Researcher: The target is the bacterial abortive infection protein AbiGI, or possibly one domain of it: MNYIAELTDIAREHGGIIETKVAAQRGISKAMLYKLCKANKIQRIVKGQYILPDELEDELLSISRRSAQIVFSHETALFLHGISDRTPFEHTITAPSGCIPSAAIKAECKVYYIKPELFTLGRTEKKTPAGNLVPCYDLERTICDCVRSRNKLGTETFLTALKLYAASPKKDLNKLNSYAKQMRVANVLRQYLEVLL

The starting design is an 89-residue minibinder: MIRITFFPIRRVTAKVIEKAVKPVHNFAEESPEPLEIELFVFKDGEIEEPKELEGIEIKGISYDENGNLVYDLEYEGRKVRVRIIRLKN

This is the structural model for those sequences.
């Protein structure tokens, strides 16, 4: 078996990331991955994830593969929707209350929590700058999240997001109102939008 | 200016630069703004200095005031700057 050729195929099929569980399905053991890493044939990103030496790491993809109970939200969702113009210094995720992300995720991300019944509201997928799909809240849910968490966001960031949303041709005010009612932020959101619209 | 940052890599080649430029252009396709892409490289990493990039026009190769290698590129009609930053530690 040509291990590097197989790992190259795995990387190509999985956004540049070689997961230990995927390698095992292809007959490549954890011990072999450890040997190849020690030989500098692959590099470890985090537990269970490797990349080839000349691969660009997609950090958002790496984070998303560590748990099915996280969705990119707030500042990172604003970035993925094109509202902010640079890679956030710290990525932001939402998890359902009672589902505690791993210590590694909490060390790398700012974590927001939401009632489990609201966790899936507005969940979709967005392409990262590297071209991979990751779970992310849609635009309207993201705006509602920003309103809900406005005390944790900078005032300028929060208001800029609302202004750009108000000007966006992609806005869906009916969807926004529906989400805002379910998330109990409709009155606050309406006050801001009345000034902007 | 749209600024996209990639985490450190051990070897910067023509293919690495191409892998950064093309998907980032698509990611930002709804904005007419110039792109700046920051590629960090490990202190002991290698930086090739390719003179050709497949499908991408090189307008200039220079060094910034901090000594970082800079590519001024044009891709699909958009100005793209790639800055290659060697980590100090």
């Amino acid at each position: 078996m040509n291990y590097i050729a197989e790992l190259t195929d795995i990387a190509r099929e999985h956004g540049g990331i070689i997961e230990t569980k995927v390698a095992a399905q292809r007959g490549i053991s954890k011990a072999m991955l450890y040997k190849l890493c020690k030989a500098n044939k692959i590099q470890r990103i985090v537990k269970g994830q490797y990349i080839l030496p000349d691969e660009l790491e997609d950090e958002l993809l790496s984070i998303s593969r560590r748990s099915a109970q996280i969705v990119f939200s707030h500042e990172t969702a604003l970035f993925l929707h094109g509202i902010s113009d640079r890679t956030p210094f710290e990525h932001t995720i939402t998890a359902p209350s009672g589902c505690i992300p791993s210590a590694a995720i909490k060390a790398e991300c700012k974590v927001y929590y939401i009632k489990p019944e609201l966790f899936t509201l507005g969940r979709t997928e967005k392409k990262t700058p590297a071209g991979n799909l990751v779970p992310c809240y849609d635009l309207e849910r993201t705006i509602c999240d920003c309103v809900r968490s406005r005390n944790k966001l900078g005032t300028e960031t929060f208001l800029t997001a609302l202004k750009l949303y108000a000007a966006s041709p992609k806005k869906d005010l009916n969807k926004l109102n529906s989400y805002a009612k379910q998330m109990r932020v409709a009155n606050v959101l309406r006050q801001y939008l009345e000034v902007l619209l | 200016m749209i600024r996209i940052t990639f985490f450190p890599i051990r070897r910067v080649t023509a293919k690495v630069i191409e892998k950064a430029v093309k998907p980032v252009h698509n990611f930002a396709e709804e904005s007419p703004e110039p792109l700046e892409i920051e590629l960090f490289v490990f202190k002991d990493g290698e930086i090739e200095e390719p003179k050709e990039l497949e499908g991408i026009e090189i307008k200039g190769i220079s060094y910034d005031e901090n000594g970082n290698l800079v590519y001024d590129l044009e891709y699909e009609g958009r100005k793209v700057r790639v800055r290659i930053i060697r980590l100090k530690n």

Where do they meet?

Modeller: The binder's first strand runs along a target loop containing Asp85, Arg86 and Thr87. Its first helix lies against the target's Phe79, Leu80, Pro129 and Ala130, and reaches a loop carrying Asp54, Glu55 and Leu56. All structures and outcomes here are computed predictions, untested by experiment.

Researcher: What does Phe27Tyr, in the binder's first helix, do?

Modeller: It is predicted to be very harmful. Phe27 nestles among the target's Phe79, Leu80, Thr128 and Pro129, whereas with tyrosine the binder cannot be placed reliably. This largely nonpolar patch may have no room or partner for a hydroxyl.

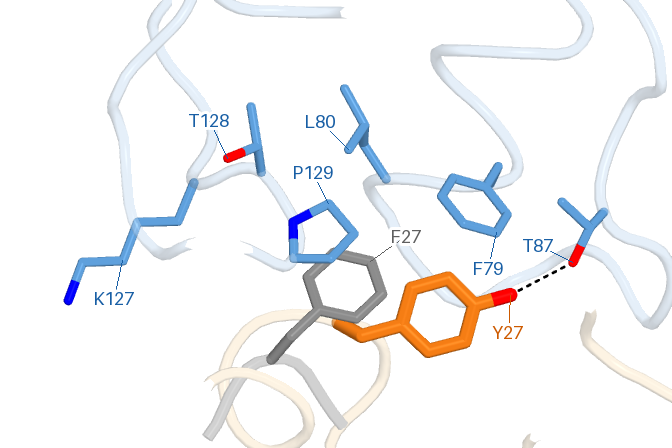
Phe27Tyr beside the target's Phe79, Leu80 and Pro129, with the old side chain gray, the new one orange and target residues blue. Each close-up shows one of several predicted models, with close polar atoms joined by dashes; the text goes by what most predictions agree on, which may be fewer bonds.

Researcher: And Ala28Arg, in the loop just after that helix?

Modeller: The prediction is that it does considerable harm. Ala28 has no lasting contact, while arginine reaches the target's Gly82, and binder Arg3 gains a hydrogen bond to Thr87. But binder Ile4 loses Phe79, Phe27 loses Leu80, and Val24 loses its backbone bond to Pro129. Those losses probably outweigh the gains.

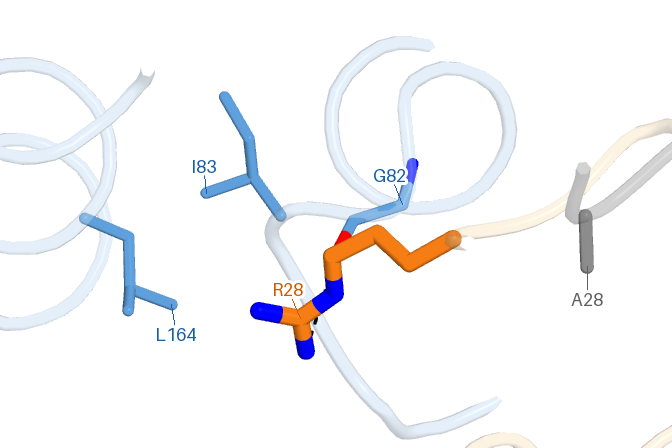
Ala28Arg near the target's Gly82 and Ile83, with the old binder laid onto the new pose.

Researcher: How about reversing a charge with Glu76Lys?

Modeller: That is predicted to be harmless, but no improvement. Neither side chain at this binder loop position keeps contact with the target, which probably explains the indifference. The starting sequence remains the working design.

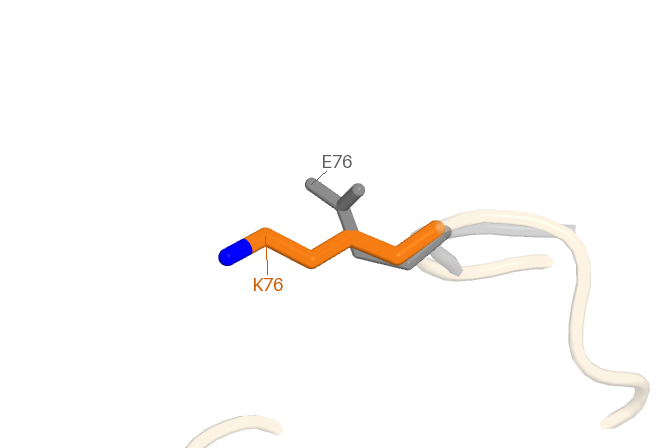
Glu76Lys, with no target residue close enough to be drawn.

Researcher: What happens with Pro23Ala, in the first helix?

Modeller: This edit is predicted to be helpful, and it enters the working design. Both residues touch the target's Ala130. Elsewhere, binder Phe6 gains Pro129 and Ala130, Arg11 forms a backbone bond with Pro53, and Glu33 no longer sits near the like-charged Asp85, although Val24 loses its backbone bond to Pro129. Alanine suits a helix better than proline, so it may let the binder settle differently.

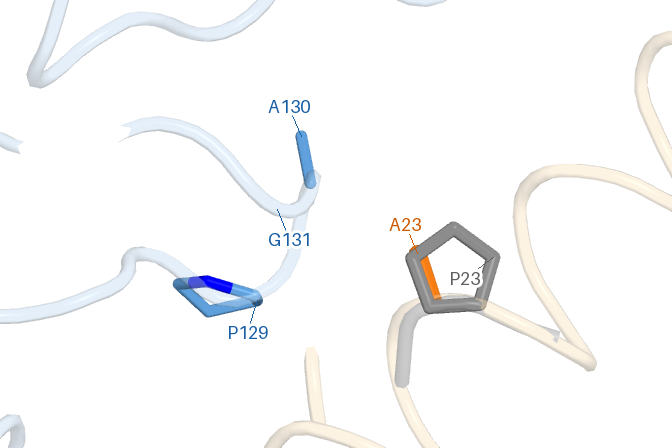
Pro23Ala beside the target's Pro129, Ala130 and Gly131.

Researcher: What about Phe27Leu?

Modeller: Strongly harmful, the predictions say. In the working design Phe27 touches the target's Lys127 as well as Phe79, Leu80, Thr128 and Pro129, but the leucine variant has no dependable placement. Being hydrophobic is apparently insufficient: the patch seems to need the ring's size and flat shape.

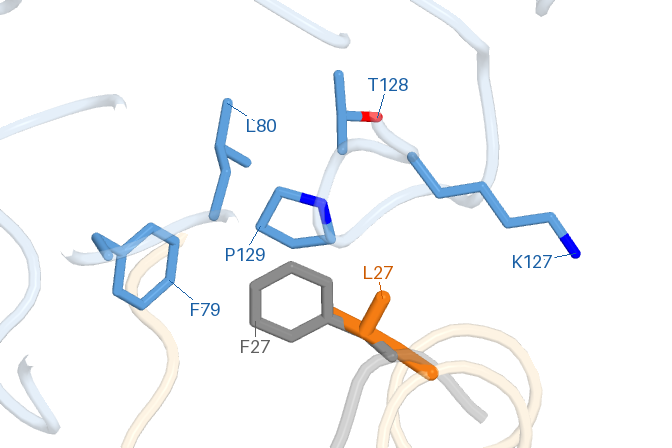
Phe27Leu beside the target's Phe79, Leu80 and Pro129.

Researcher: How does Ile2Phe fare, in the binder's first strand?

Modeller: It is predicted to be markedly harmful. Either side chain rests against the target's Asp85, and binder Ala20 loses touch with Leu56. Those contacts hardly explain so large a setback, though the bulkier ring might disturb the binder's own packing.

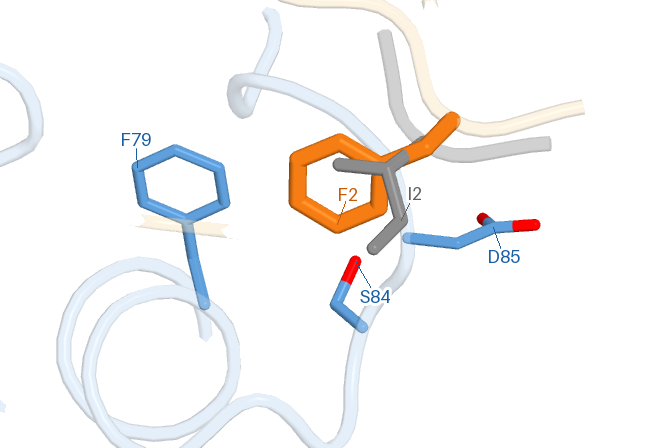
Ile2Phe near the target's Phe79, Ser84 and Asp85.

Researcher: And Phe7Pro, in the loop after that strand?

Modeller: The predictions find it helpful, so the working design takes it alongside Ala23. Proline touches the target's Glu57 and Glu59, just as phenylalanine does, leaving the gain unexplained by contacts. Proline may stiffen the loop, and a large hydrophobic ring may offer little beside acidic residues.

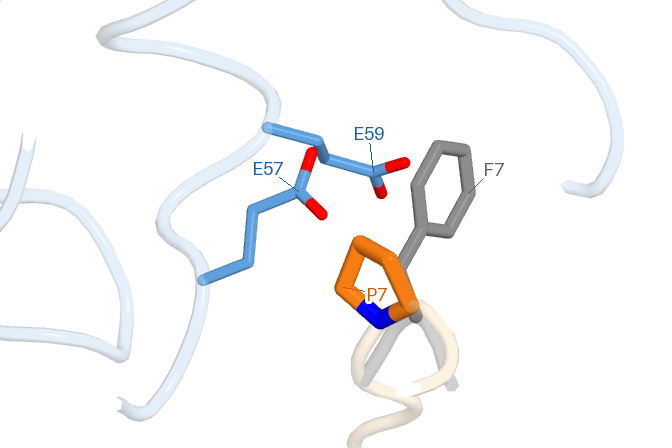
Phe7Pro beside the target's Glu57 and Glu59.

Researcher: What does Arg10Lys do in the same loop?

Modeller: Its predicted effect is neutral, and Arg10 stays. Lysine keeps arginine's contacts with the target's Gln43 and Pro53, apart from the backbone bond to Pro53, and adds a hydrogen bond to Asn40. Binder Glu30 also loses its salt bridge with Lys170. The gains and losses appear to balance.

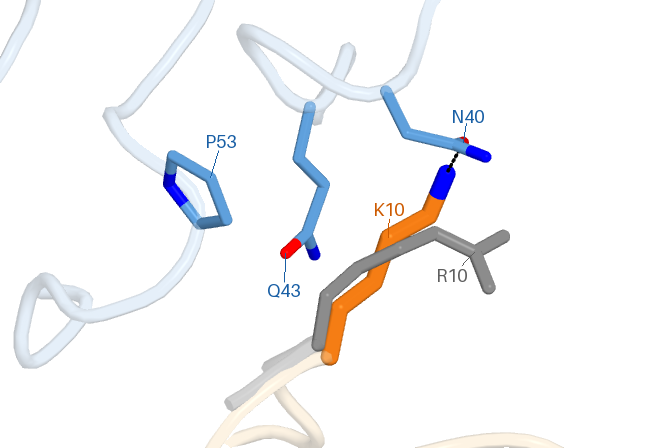
Arg10Lys near the target's Asn40, Gln43 and Pro53.

Researcher: What about Phe6Leu, in the first strand?

Modeller: Substantial harm is predicted. Phe6 spans the target's Leu56, Pro129 and Ala130, while leucine holds on to none of them. Binder Arg10 and Arg11 also lose contacts with Pro53 and Asp54. Leucine is probably too short to bridge the gap and support the following loop.

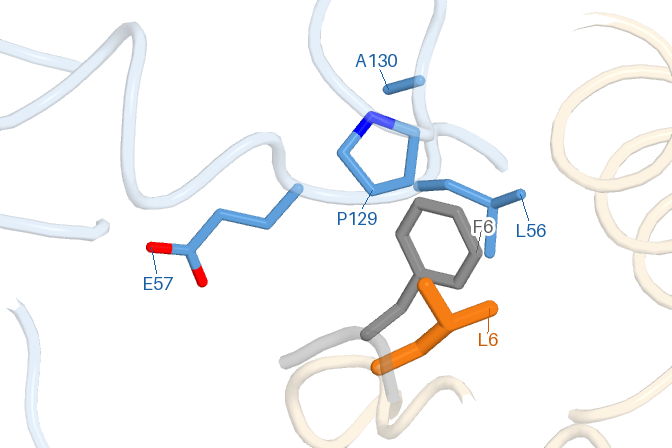
Phe6Leu near the target's Leu56, Pro129 and Ala130.

Researcher: How does Phe27Arg turn out?

Modeller: This variant is predicted to be very harmful. Arginine touches the target's Phe79 and hydrogen-bonds to its backbone, but gives up Leu80, Lys127, Thr128 and Pro129. Binder Thr5 loses its packing against Thr87, and Glu30 its salt bridge with Lys170. Like tyrosine and leucine, arginine seems unable to reproduce phenylalanine's fit.

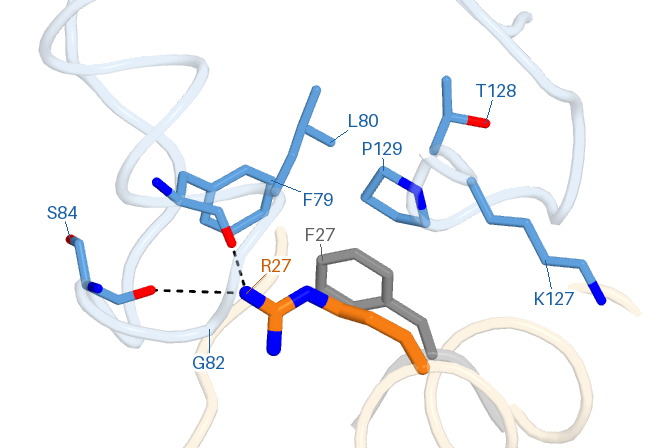
Phe27Arg near the target's Phe79, Leu80 and Pro129.

Researcher: And Phe6Trp?

Modeller: It comes out as severely harmful in the predictions. Tryptophan keeps the target's Leu56 and Ala130 but loses Pro129. Binder Ile9 and Val16 gain Leu56, yet Thr5 loses packing against Thr87, Arg10 loses packing against Pro53, and Arg11 its backbone bond there. With both leucine and tryptophan faring badly, this space seems sized for phenylalanine.

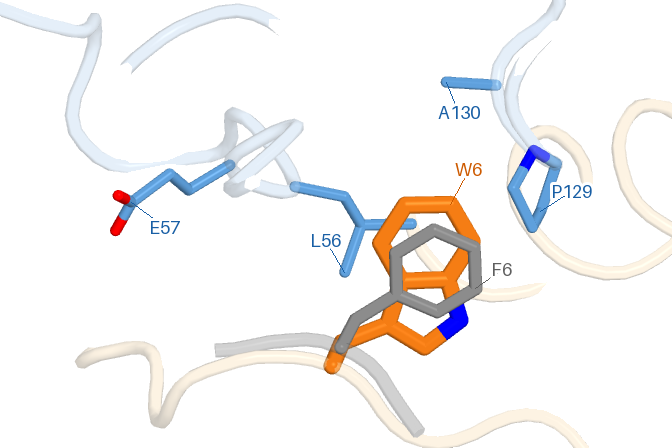
Phe6Trp near the target's Leu56, Pro129 and Ala130.

Researcher: What happens when Arg11Val and Ala28Arg come together, both in binder loops?

Modeller: The pair is predicted to be helpful, and both join the working design. Val11 gives up arginine's salt bridge with the target's Asp54, but still touches that residue, keeps the backbone bond to Pro53 and now also rests against that proline. Binder Ile9 gains Asp54 and Glu55. Arg28, where alanine has no lasting contact, lies against Gly82, hydrogen-bonds to the backbones of Phe79 and Ser84, and forms a salt bridge with Asp85.

Ala28Arg alone is predicted to harm the starting design, where it lacks these polar bonds, so its value may depend on the surrounding sequence. Neither edit is tested separately on this background, so neither can take the credit.

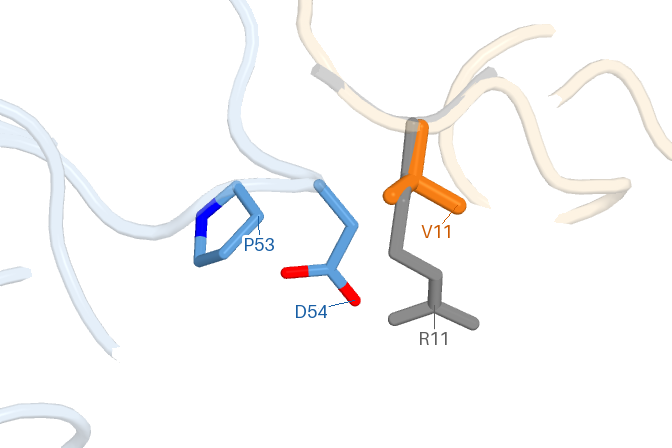
Arg11Val beside the target's Pro53 and Asp54.

Researcher: How about Arg3Lys, in the first strand?

Modeller: Harmless is the prediction, with no gain, so Arg3 remains. Lysine preserves the backbone bonds to the target's Asp85 and Thr87. It stops packing against Arg86 but still puts a positive charge nearby, and binder Arg10 adds a hydrogen bond to Gln43. The backbone pairing may be what matters here.

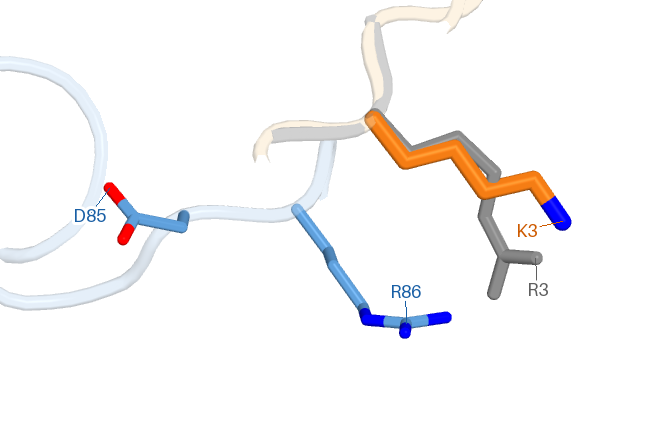
Arg3Lys beside the target's Asp85 and Arg86.

Researcher: And Arg3Ile?

Modeller: This is predicted to make little difference, and the working design is unchanged. Isoleucine keeps the backbone bonds to the target's Asp85 and Thr87 and the packing against Arg86, while removing the like-charge pairing. That repulsion therefore seems to cost little.

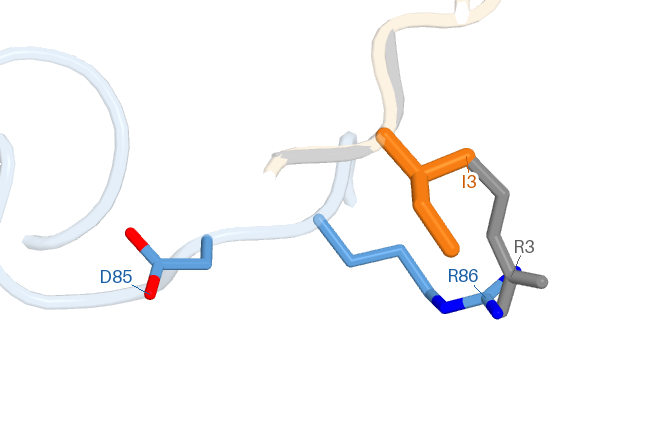
Arg3Ile beside the target's Asp85 and Arg86.

Researcher: What does Ile4Thr do, next along the strand?

Modeller: The edit is predicted to be harmful, though less so than those at Phe6 or Phe27. Ile4 touches the target's Phe79 and Pro129, while threonine retains only Pro129. The smaller, more polar side chain probably covers this hydrophobic surface less well.

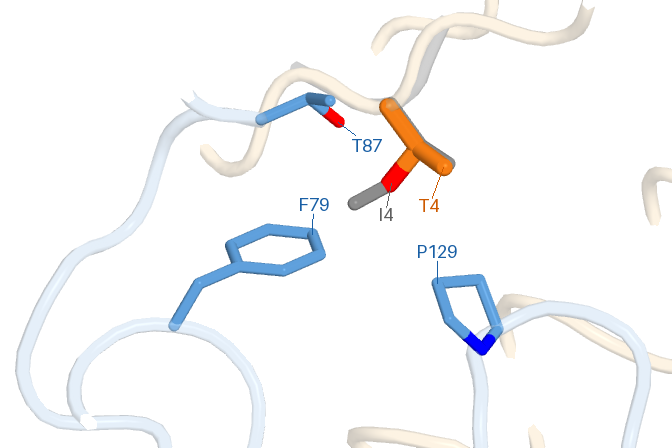
Ile4Thr near the target's Phe79, Thr87 and Pro129.

Researcher: Which design comes out best overall?

Modeller: The one carrying Phe7Pro, Arg11Val, Pro23Ala and Ala28Arg. It is predicted to be far better than the start, with a confidently modelled interface. Its sequence is: MIRITFPPIRVVTAKVIEKAVKAVHNFREESPEPLEIELFVFKDGEIEEPKELEGIEIKGISYDENGNLVYDLEYEGRKVRVRIIRLKN

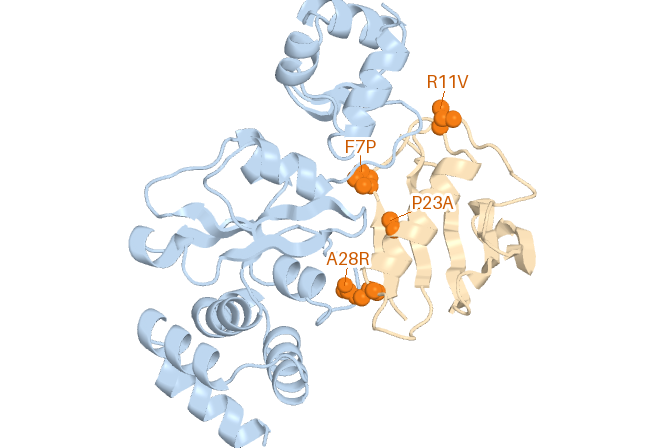
The final complex, with the target pale blue, the binder pale orange and side chains that differ from the start as orange spheres.

Researcher: So what does this target want from a binder?

Modeller: The predictions favor a closely fitted hydrophobic center. That means phenylalanine at binder position 27 against the target's Phe79, Leu80 and Lys127 to Pro129, phenylalanine at 6 between Leu56 and Pro129, and isoleucine at 4 against Phe79 and Pro129.

Around that center, they favor backbone hydrogen bonds from binder position 3 to the target's Asp85 and Thr87, and from 10 and 11 to Pro53. Side chains are more negotiable at 3, which accepts arginine, lysine or isoleucine, and at 10, which accepts arginine or lysine. Alanine is preferred to proline at 23, and proline to phenylalanine at 7. Valine at 11 and arginine at 28 are supported as a pair, with Arg28 reaching Asp85 and the nearby target backbone.

The predictions argue against resizing either central phenylalanine, adding polar groups at 4 or 27, and putting a bulky ring at 2. They also warn against accepting a new contact at the edge when it loosens the hydrophobic center.